# Nanobody mutations against a bacterial DsrE family protein

Target, a bacterial DsrE family protein: MCANAELPPFRLSRVPKILVHMTSGPESPTRAALGFLVAKAAVEEGHEVVLFLAGDSVQLLRDSVLDSLVGLGTGSLRESYDAVVASGARIYASGMSSKARGLGEEDLDDKPVELAMPNKLVQLALESDRVLTY

Starting nanobody, numbered sequentially along the chain: QVQLVETGGGLVQAGGSLRLSCAASGNFDKINVMGWYRQAPGKQRELVAAIFDSGRPNYADSVQGRFTISRDNAKNAVYLQMNSLTPEDTAVYFCNAKILIISEGRRFEDYWGQGTQVTVSS

Backbone model:
Amino acid sequence: MCANAELPPFRLSRVPKILVHMTSGPESPTRAALGFLVAKAAVEEGHEVVLFLAGDSVQLLRDSVLDSLVGLGTGSLRESYDAVVASGARIYASGMSSKARGLGEEDLDDKPVELAMPNKLVQLALESDRVLTY
Amino acid sequence: QVQLVETGGGLVQAGGSLRLSCAASGNFDKINVMGWYRQAPGKQRELVAAIFDSGRPNYADSVQGRFTISRDNAKNAVYLQMNSLTPEDTAVYFCNAKILIISEGRRFEDYWGQGTQVTVSS
């Protein structure tokens, strides 16, 4: 049996699950940065975190935005994004919103982000203990 | 098929140093991020440090300044230099990587090593 077949439990008991639903993009840089900053805070507290980016927030996944966006008092978007990814949070982005804005493979191929449709957002909300929207 | 193999754990006195190594082997297409988690008895597994394929690192606050993560993309390996160790650093350390295998799906998935024990005596 290989080492990956029987990993120790990542969590020994149920932890709160938080959905961070994001709709703000580069047009609202503080709100966009806060969404990732709050997600970072939640993973640092040991909570299960999932993010769903819809609308203009999918534009945050462009490297040019990730690398340059700083909200007032939030620090860099890239820093919070990296912390969220490193901590194992699951990131979804709206397929419809991404297509409408020309977000393509060059933006997504190297990112652990799954494209999804509105039914997934509804499922995630129903599975979560709390939903925060930015 | 994909395996993460950790080395470098052991027993060390407080104030000492250890270097952990982990290499990914097998058939895969890309590795986005590699890193280390640790789990002490009775506690949740927590992130220690991670490093992206670009070389950008990310550290837990508790290890910032004492631990240094590095990555050799050619060898698909990650290293953790742990300095100024204290008994609170005692844990099993697990290598983690987010790995893409296109033939199994176009999604990065988490892979884990078996863990290596680090024990820091006072």
């Amino acid at each position: 049996m290989c080492a990956n077949a029987e990993l120790p439990p990542f969590r020994l008991s149920r932890v709160p699950k938080i959905l961070v639903h994001m709709t703000s993009g580069p047009e609202s840089p503080t709100r966009a940065a806060l969404g990732f900053l709050v997600a970072k805070a939640a993973v640092e507290e040991g909570h299960e975190v999932v993010l769903f980016l819809a609308g203009d927030s999918v534009q945050l996944l462009r490297d040019s935005v990730l690398d340059s966006l700083v909200g007032l008092g939030t620090g860099s978007l890239r820093e919070s994004y990296d912390a969220v990814v490193a901590s194992g949070a699951r990131i979804y982005a709206s397929g419809m919103s991404s297509k409408a804005r020309g977000l393509g493979e060059e933006d997504l191929d190297d990112k652990p982000v799954e494209l999804a449709m509105p039914n997934k957002l509804v499922q995630l909300a129903l599975e979560s203990d709390r939903v925060l929207t930015y | 098929q994909v395996q993460l193999v950790e080395t470098g754990g052991g027993l060390v006195q407080a104030g000492g140093s250890l270097r952990l190594s982990c290499a990914a082997s097998g058939n895969f297409d890309k590795i986005n991020v590699m890193g280390w988690y640790r789990q002490a008895p009775g506690k949740q597994r927590e992130l220690v440090a991670a490093i992206f394929d670009s070389g950008r690192p990310n550290y837990a606050d508790s290890v910032q300044g004492r631990f240094t993560i590095s990555r050799d993309n050619a060898k698909n390996a990650v290293y953790l230099q742990m300095n100024s160790l204290t008994p609170e650093d005692t844990a099993v350390y697990f290598c983690n990587a987010k790995i893409l295998i296109i033939s199994e799906g176009r999604r990065f998935e988490d892979y884990w090593g078996q863990g290596t024990q680090v024990t820091v005596s006072s």

All structures and binding outcomes here come from computational prediction, not from measurement.

## Round 1: K30V, R107W, F108D

How does the starting nanobody, the first template, respond to K30V in CDR1 with R107W and F108D in CDR3? Predicted affinity falls sharply, and the variant cannot be placed reliably. In the template, K30 and R107 form salt bridges with target D110 and E114, while F108 rests against target D110, K111 and P112. Removing both positive charges and adding a carboxylate may suit this acidic patch poorly.

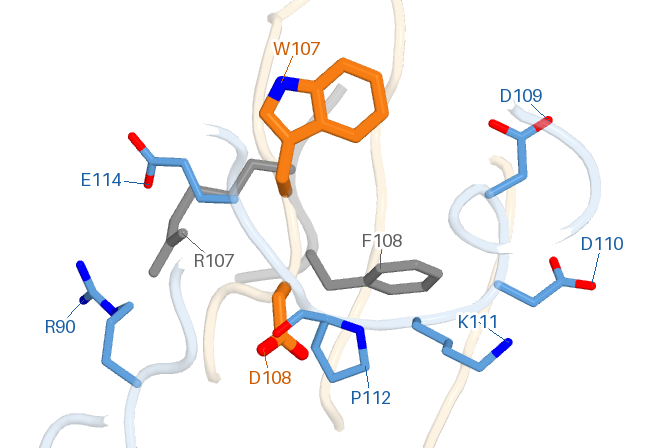
R107W and F108D overlaid on the template's pose near target D110, P112 and E114, with old side chains gray, new ones orange and target residues blue. Dashes in these pictures mark polar contacts in a single prediction; some don't hold up in repeat predictions, and the text doesn't count them.

## Round 2: F52H, N58S, F108Y

What follows from F52H and N58S in CDR2, together with F108Y? The variant is expected to be a much weaker binder, with no dependable placement. The template's F52 lies against target D82 and V85, and its N58 against A83, all on a helix. Making both phenylalanine sites more polar may cost hydrophobic contact.

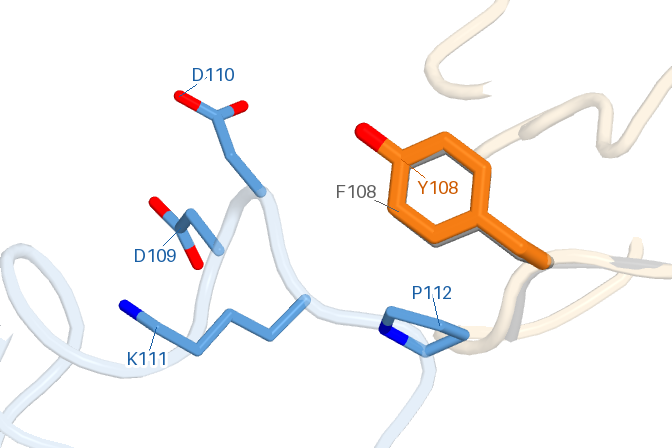
F108Y overlaid on the template's pose beside target D110, K111 and P112.

## Round 3: K98R, R106I, R107T

What happens when CDR3 takes K98R, R106I and R107T? Computed binding drops steeply, and the docking is uncertain. In the template, K98 touches target V85 and P112, while R106 has no consistent partner. Threonine cannot replace R107's salt bridge, but the three effects cannot be separated.

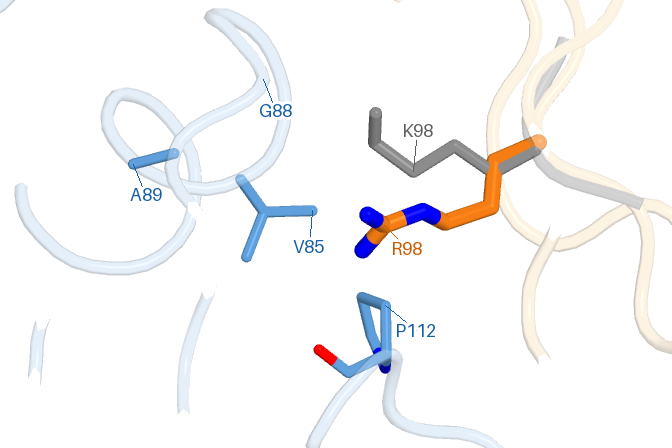
K98R overlaid on the template's pose near target V85, G88 and P112.

## Round 4: R56K

What does exchanging arginine for lysine at CDR2 position 56 do? It is predicted to weaken binding greatly. Lysine keeps the salt bridge to target D82 but loses the contact with target R78, and the nanobody shifts. Arginine's flat guanidinium group can stack against another arginine despite their shared charge, which may explain why a positive charge alone is insufficient.

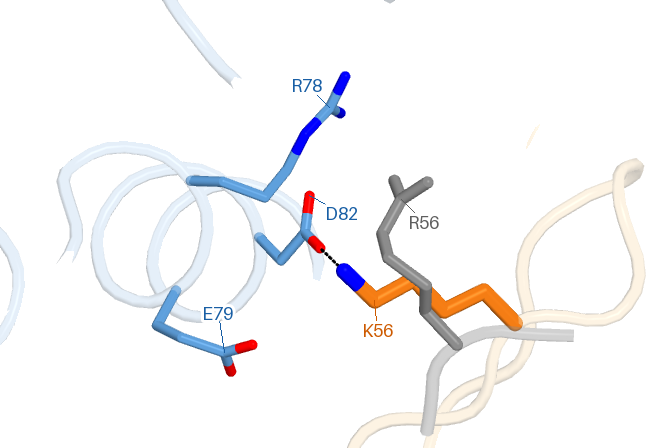
R56K beside target R78, E79 and D82.

## Round 5: N32S, A50S, Y111D

Where do N32S in CDR1, A50S in CDR2 and Y111D in CDR3 lead? Predicted affinity falls a long way. The shorter S32 still touches target D110 but lacks asparagine's hydrogen bond to its backbone. Binder position 50 only grazes target A86 either way, and position 111 has no regular partner. The nanobody also moves, breaking R107's bridge to target E114, so no single cause stands out.

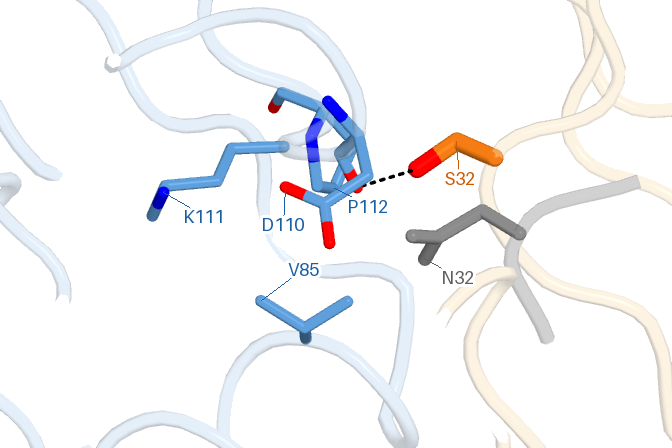
N32S near target D110, K111 and P112.

## Round 6: K98W, R107E, F108E

How does CDR3 fare with K98W, R107E and F108E? Computed binding goes far down, and the nanobody docks differently. W98 now meets target T30, R31 and L34, while E108 makes a backbone hydrogen bond with R31 and E107 just brushes it. The glutamates are plausibly repelled from their original surroundings near target D110 and E114.

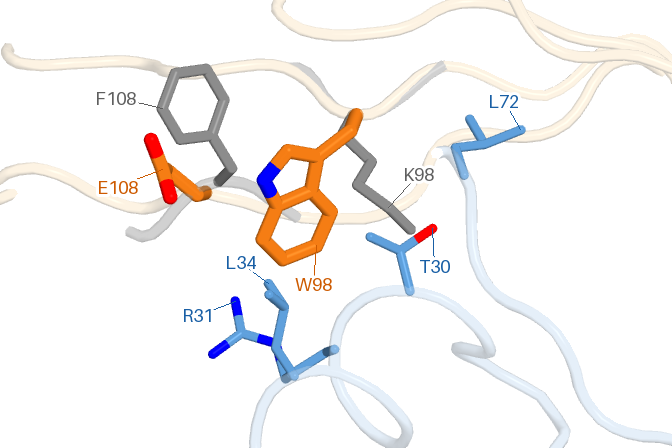
K98W and F108E near target T30, R31 and L34, with the template overlaid on the variant's pose.

## Round 7: F52T, R56L, F108A

What comes of combining F52T, R56L and F108A? A much weaker binder is expected, and its position is unresolved. Threonine and alanine offer far less surface than the rings that cover target V85 and P112, and leucine cannot pair with target D82. Any of these losses could contribute.

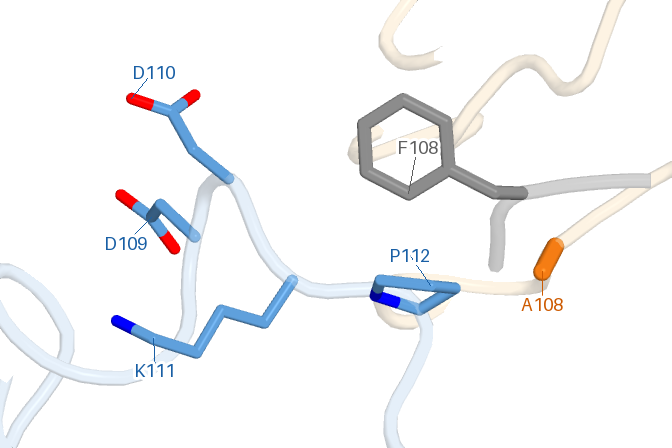
F108A overlaid on the template's pose near target D110, K111 and P112.

## Round 8: R56E, R107K, F108W

What is the effect of R56E, R107K and F108W? They are predicted to weaken binding. E56 gives up the salt bridge to target D82, and K107 touches target R90 instead of pairing with E114. W108 hydrogen-bonds to the backbone of target V85 and lies against G88 and P112. The nanobody moves, however, and framework residues Y37 and L47 lose their hold on target A86.

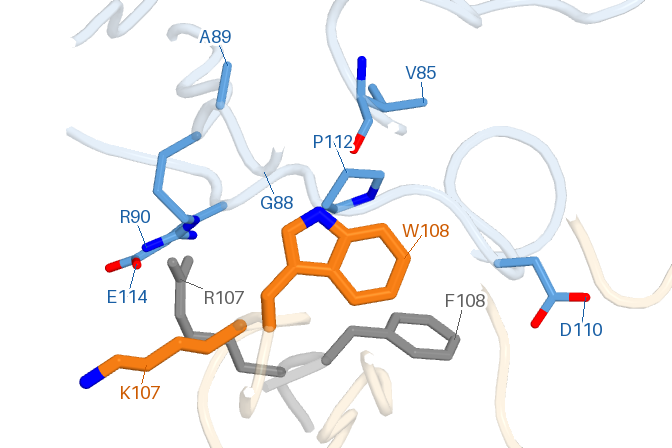
F108W and R107K among target V85, G88, R90, P112 and E114.

## Round 9: R56E, N58R, Y111K

How does R56E behave alongside N58R and Y111K? Predicted affinity falls markedly. E56 faces target D82, turning an attraction into a likely repulsion. R58 gains a salt bridge to target E79 but approaches the positive K40, while binder K111 makes no lasting contact. The pose also changes enough to separate R107 from target E114.

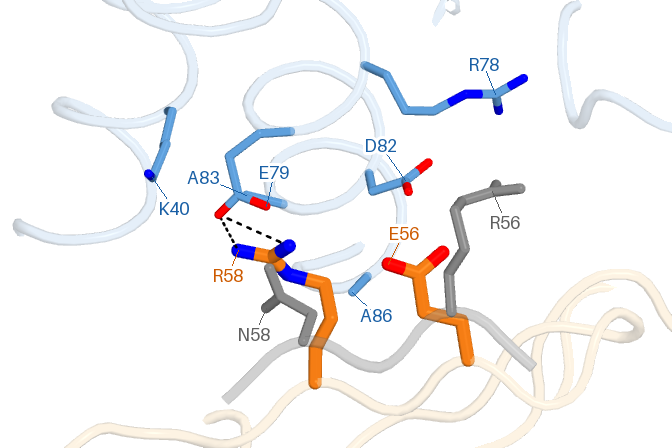
N58R and R56E near target K40, R78, E79 and D82.

## Round 10: N32Y, F52W, Y111M

What do N32Y, F52W and Y111M bring? Computed binding goes down. W52 keeps the contacts with target D82 and V85 and adds a hydrogen bond to D82. Y32 leans on target P112 but loses the hydrogen bond to D110, and M111 finds no stable partner. The bulkier rings may drive the accompanying shift, which pulls K98 off target P112 and R107 off E114.

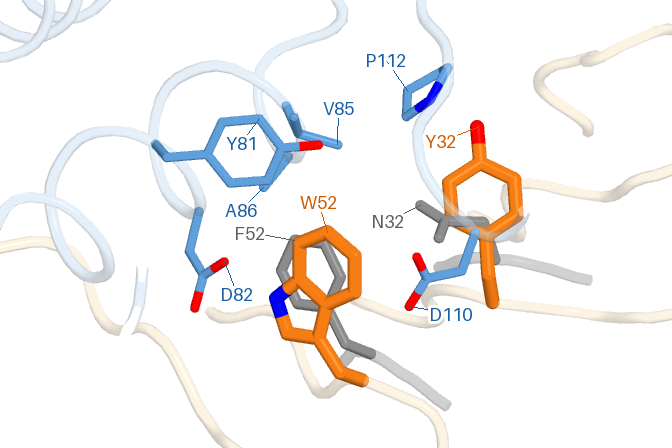
F52W and N32Y near target D82, V85, D110 and P112.

## Round 11: N32L, F52I, R107M

How do the aliphatic residues of N32L, F52I and R107M perform? The variant is expected to bind far more weakly, and no trustworthy pose emerges. Leucine and methionine cannot reproduce the polar bonds to target D110 and E114, and isoleucine lacks the flat face that F52 presents to the target helix.

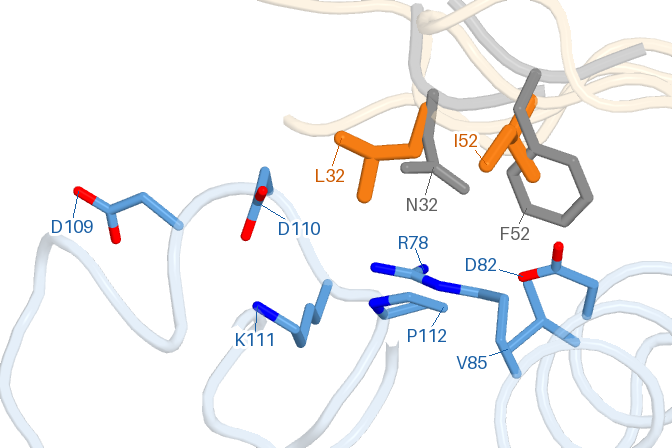
N32L and F52I near target D82, V85, D110 and P112.

## Round 12: R107K

What does R107K do by itself? Predicted affinity is essentially unchanged, and the starting nanobody remains the template. Lysine preserves the salt bridge to target E114 and no longer sits close to the positive R90. Unlike binder position 56, this site appears to accept either basic residue.

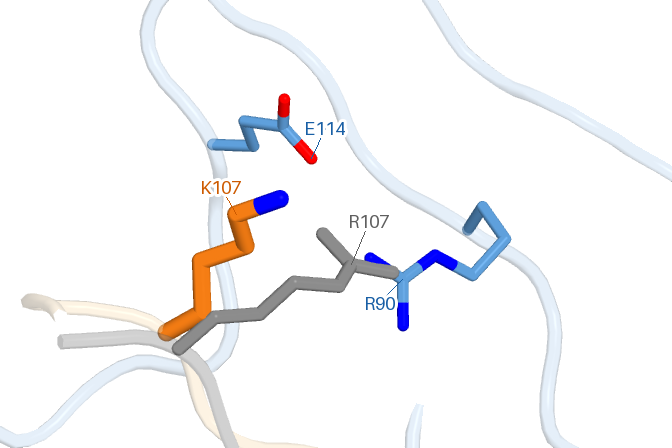
R107K beside target R90 and E114.

## Round 13: N58R

And what does N58R do alone? It is predicted to weaken binding. Arginine keeps the contact with target A83 and bridges to E79, but again comes near K40, while framework L47 loses target A86. Repulsion and added bulk may outweigh the new salt bridge.

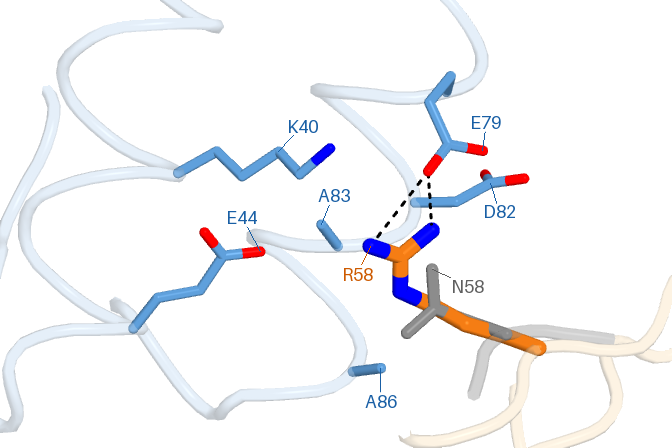
N58R among target K40, E79, A83 and A86.

## Round 14: N58H, K98R, I102S

What results from N58H with the CDR3 mutations K98R and I102S? Predicted affinity rises, and this variant becomes the template. H58 lies against target A83 and A86, a compact ring on small nonpolar side chains. R98 hydrogen-bonds to the backbone of target G88 and A89, although it nears the positive R90. Position 102 has no persistent contact before or after.

As the nanobody shifts, K30 pairs with target D109 and G105 makes a backbone hydrogen bond with target L115, while R107 leaves E114. This round cannot assign the gain to any one mutation.

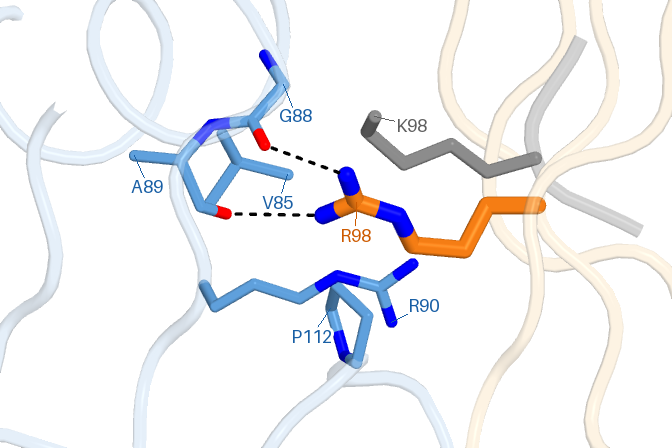
K98R near target V85, G88, A89, R90 and P112.

## Round 15: N32A, F52Y, R56N

How does the new template take N32A, F52Y and R56N? Computed binding goes down heavily. Y52 adds hydrogen bonds to target D82, but A32 loses the one to target D110. N56 reduces the salt bridge with D82 to a hydrogen bond and leaves target R78. Given round 4, losing this arginine is a likely contributor.

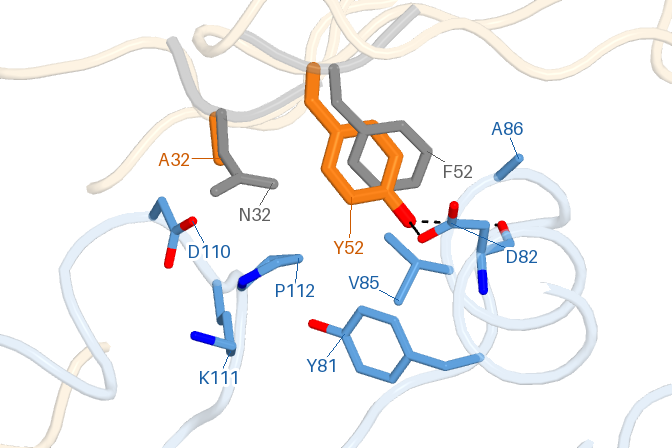
F52Y and N32A near target D82, V85, D110 and P112.

## Round 16: D110S

What happens with D110S in the binder's own CDR3? Computed binding holds about level, and the mutation is not carried forward. The template's aspartate forms a salt bridge with target R90, which serine loses. Meanwhile, R98 trades its backbone partner, target G88, for V85 and moves away from R90. The bridge seems dispensable, or else the rearrangement offsets its loss.

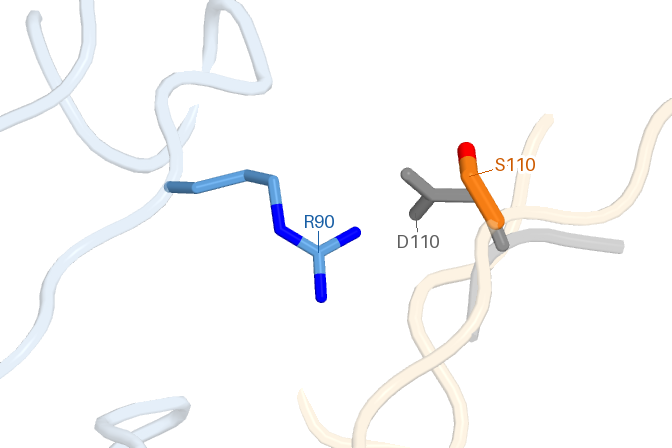
Binder mutation D110S beside target R90.

## Round 17: R98K

What is the effect of R98K, which restores the original residue? It is predicted to strengthen binding, and the variant becomes the template. Lysine gives up the hydrogen bonds to target G88 and A89 and settles against A86, away from R90. Relief of that repulsion may help, but the contacts explain the gain only partly: as the nanobody moves, K30 switches from target D109 to D110, N32 loses its hydrogen bond, and binder D53 and D61 approach the acidic target D110 and E44.

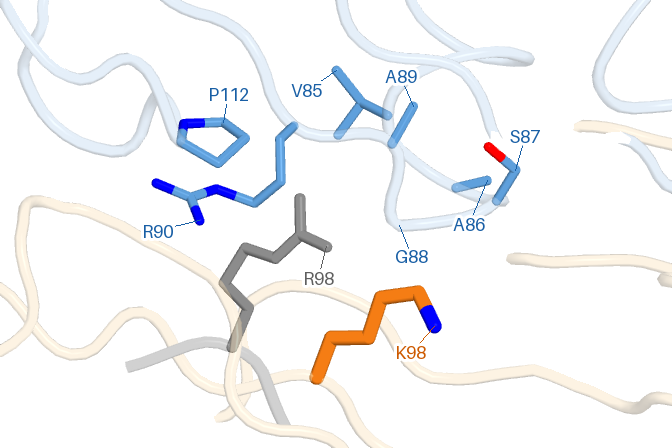
R98K near target A86, G88, A89 and R90.

## The resulting nanobody

The best design comes from round 17: QVQLVETGGGLVQAGGSLRLSCAASGNFDKINVMGWYRQAPGKQRELVAAIFDSGRPHYADSVQGRFTISRDNAKNAVYLQMNSLTPEDTAVYFCNAKILISSEGRRFEDYWGQGTQVTVSS

It differs from the start only by N58H and I102S, yet is expected to be a much stronger binder, with a confidently modelled interface. Histidine touches the target and serine does not, but neither mutation is tried alone, so they share the credit.

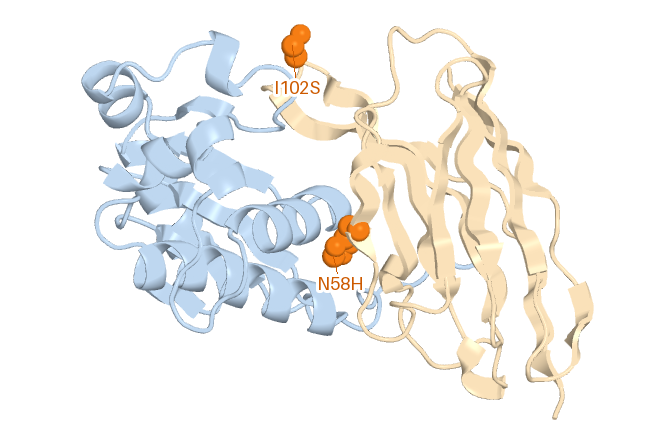
The final complex, with the target pale blue, the binder pale orange and the side chains of N58H and I102S as orange spheres.

## What this target wants from a binder

On the target helix, the predictions favor arginine at binder position 56, pairing with D82 and lying against R78. They also favor F52 over target D82 and V85, and a compact H58 against A83. Framework Y37 and L47 hold target A86, where lysine at binder position 98 is preferred to arginine.

Along the target's 108–113 loop, the favored design places a positive K30 by D110 and hydrophobic L100 and F108 against P112. Its R106 hydrogen-bonds to the backbone of target L108 and V113. Every variant replacing F52 or F108 has lower predicted affinity, though each carries other mutations too.

The predictions argue against replacing R56, even with lysine, against arginine at position 58 near target K40, and probably against acidic residues at binder positions 107 and 108. Extra polar bonds are no guarantee of higher predicted affinity: the best design does without both N32's hydrogen bond and R107's salt bridge.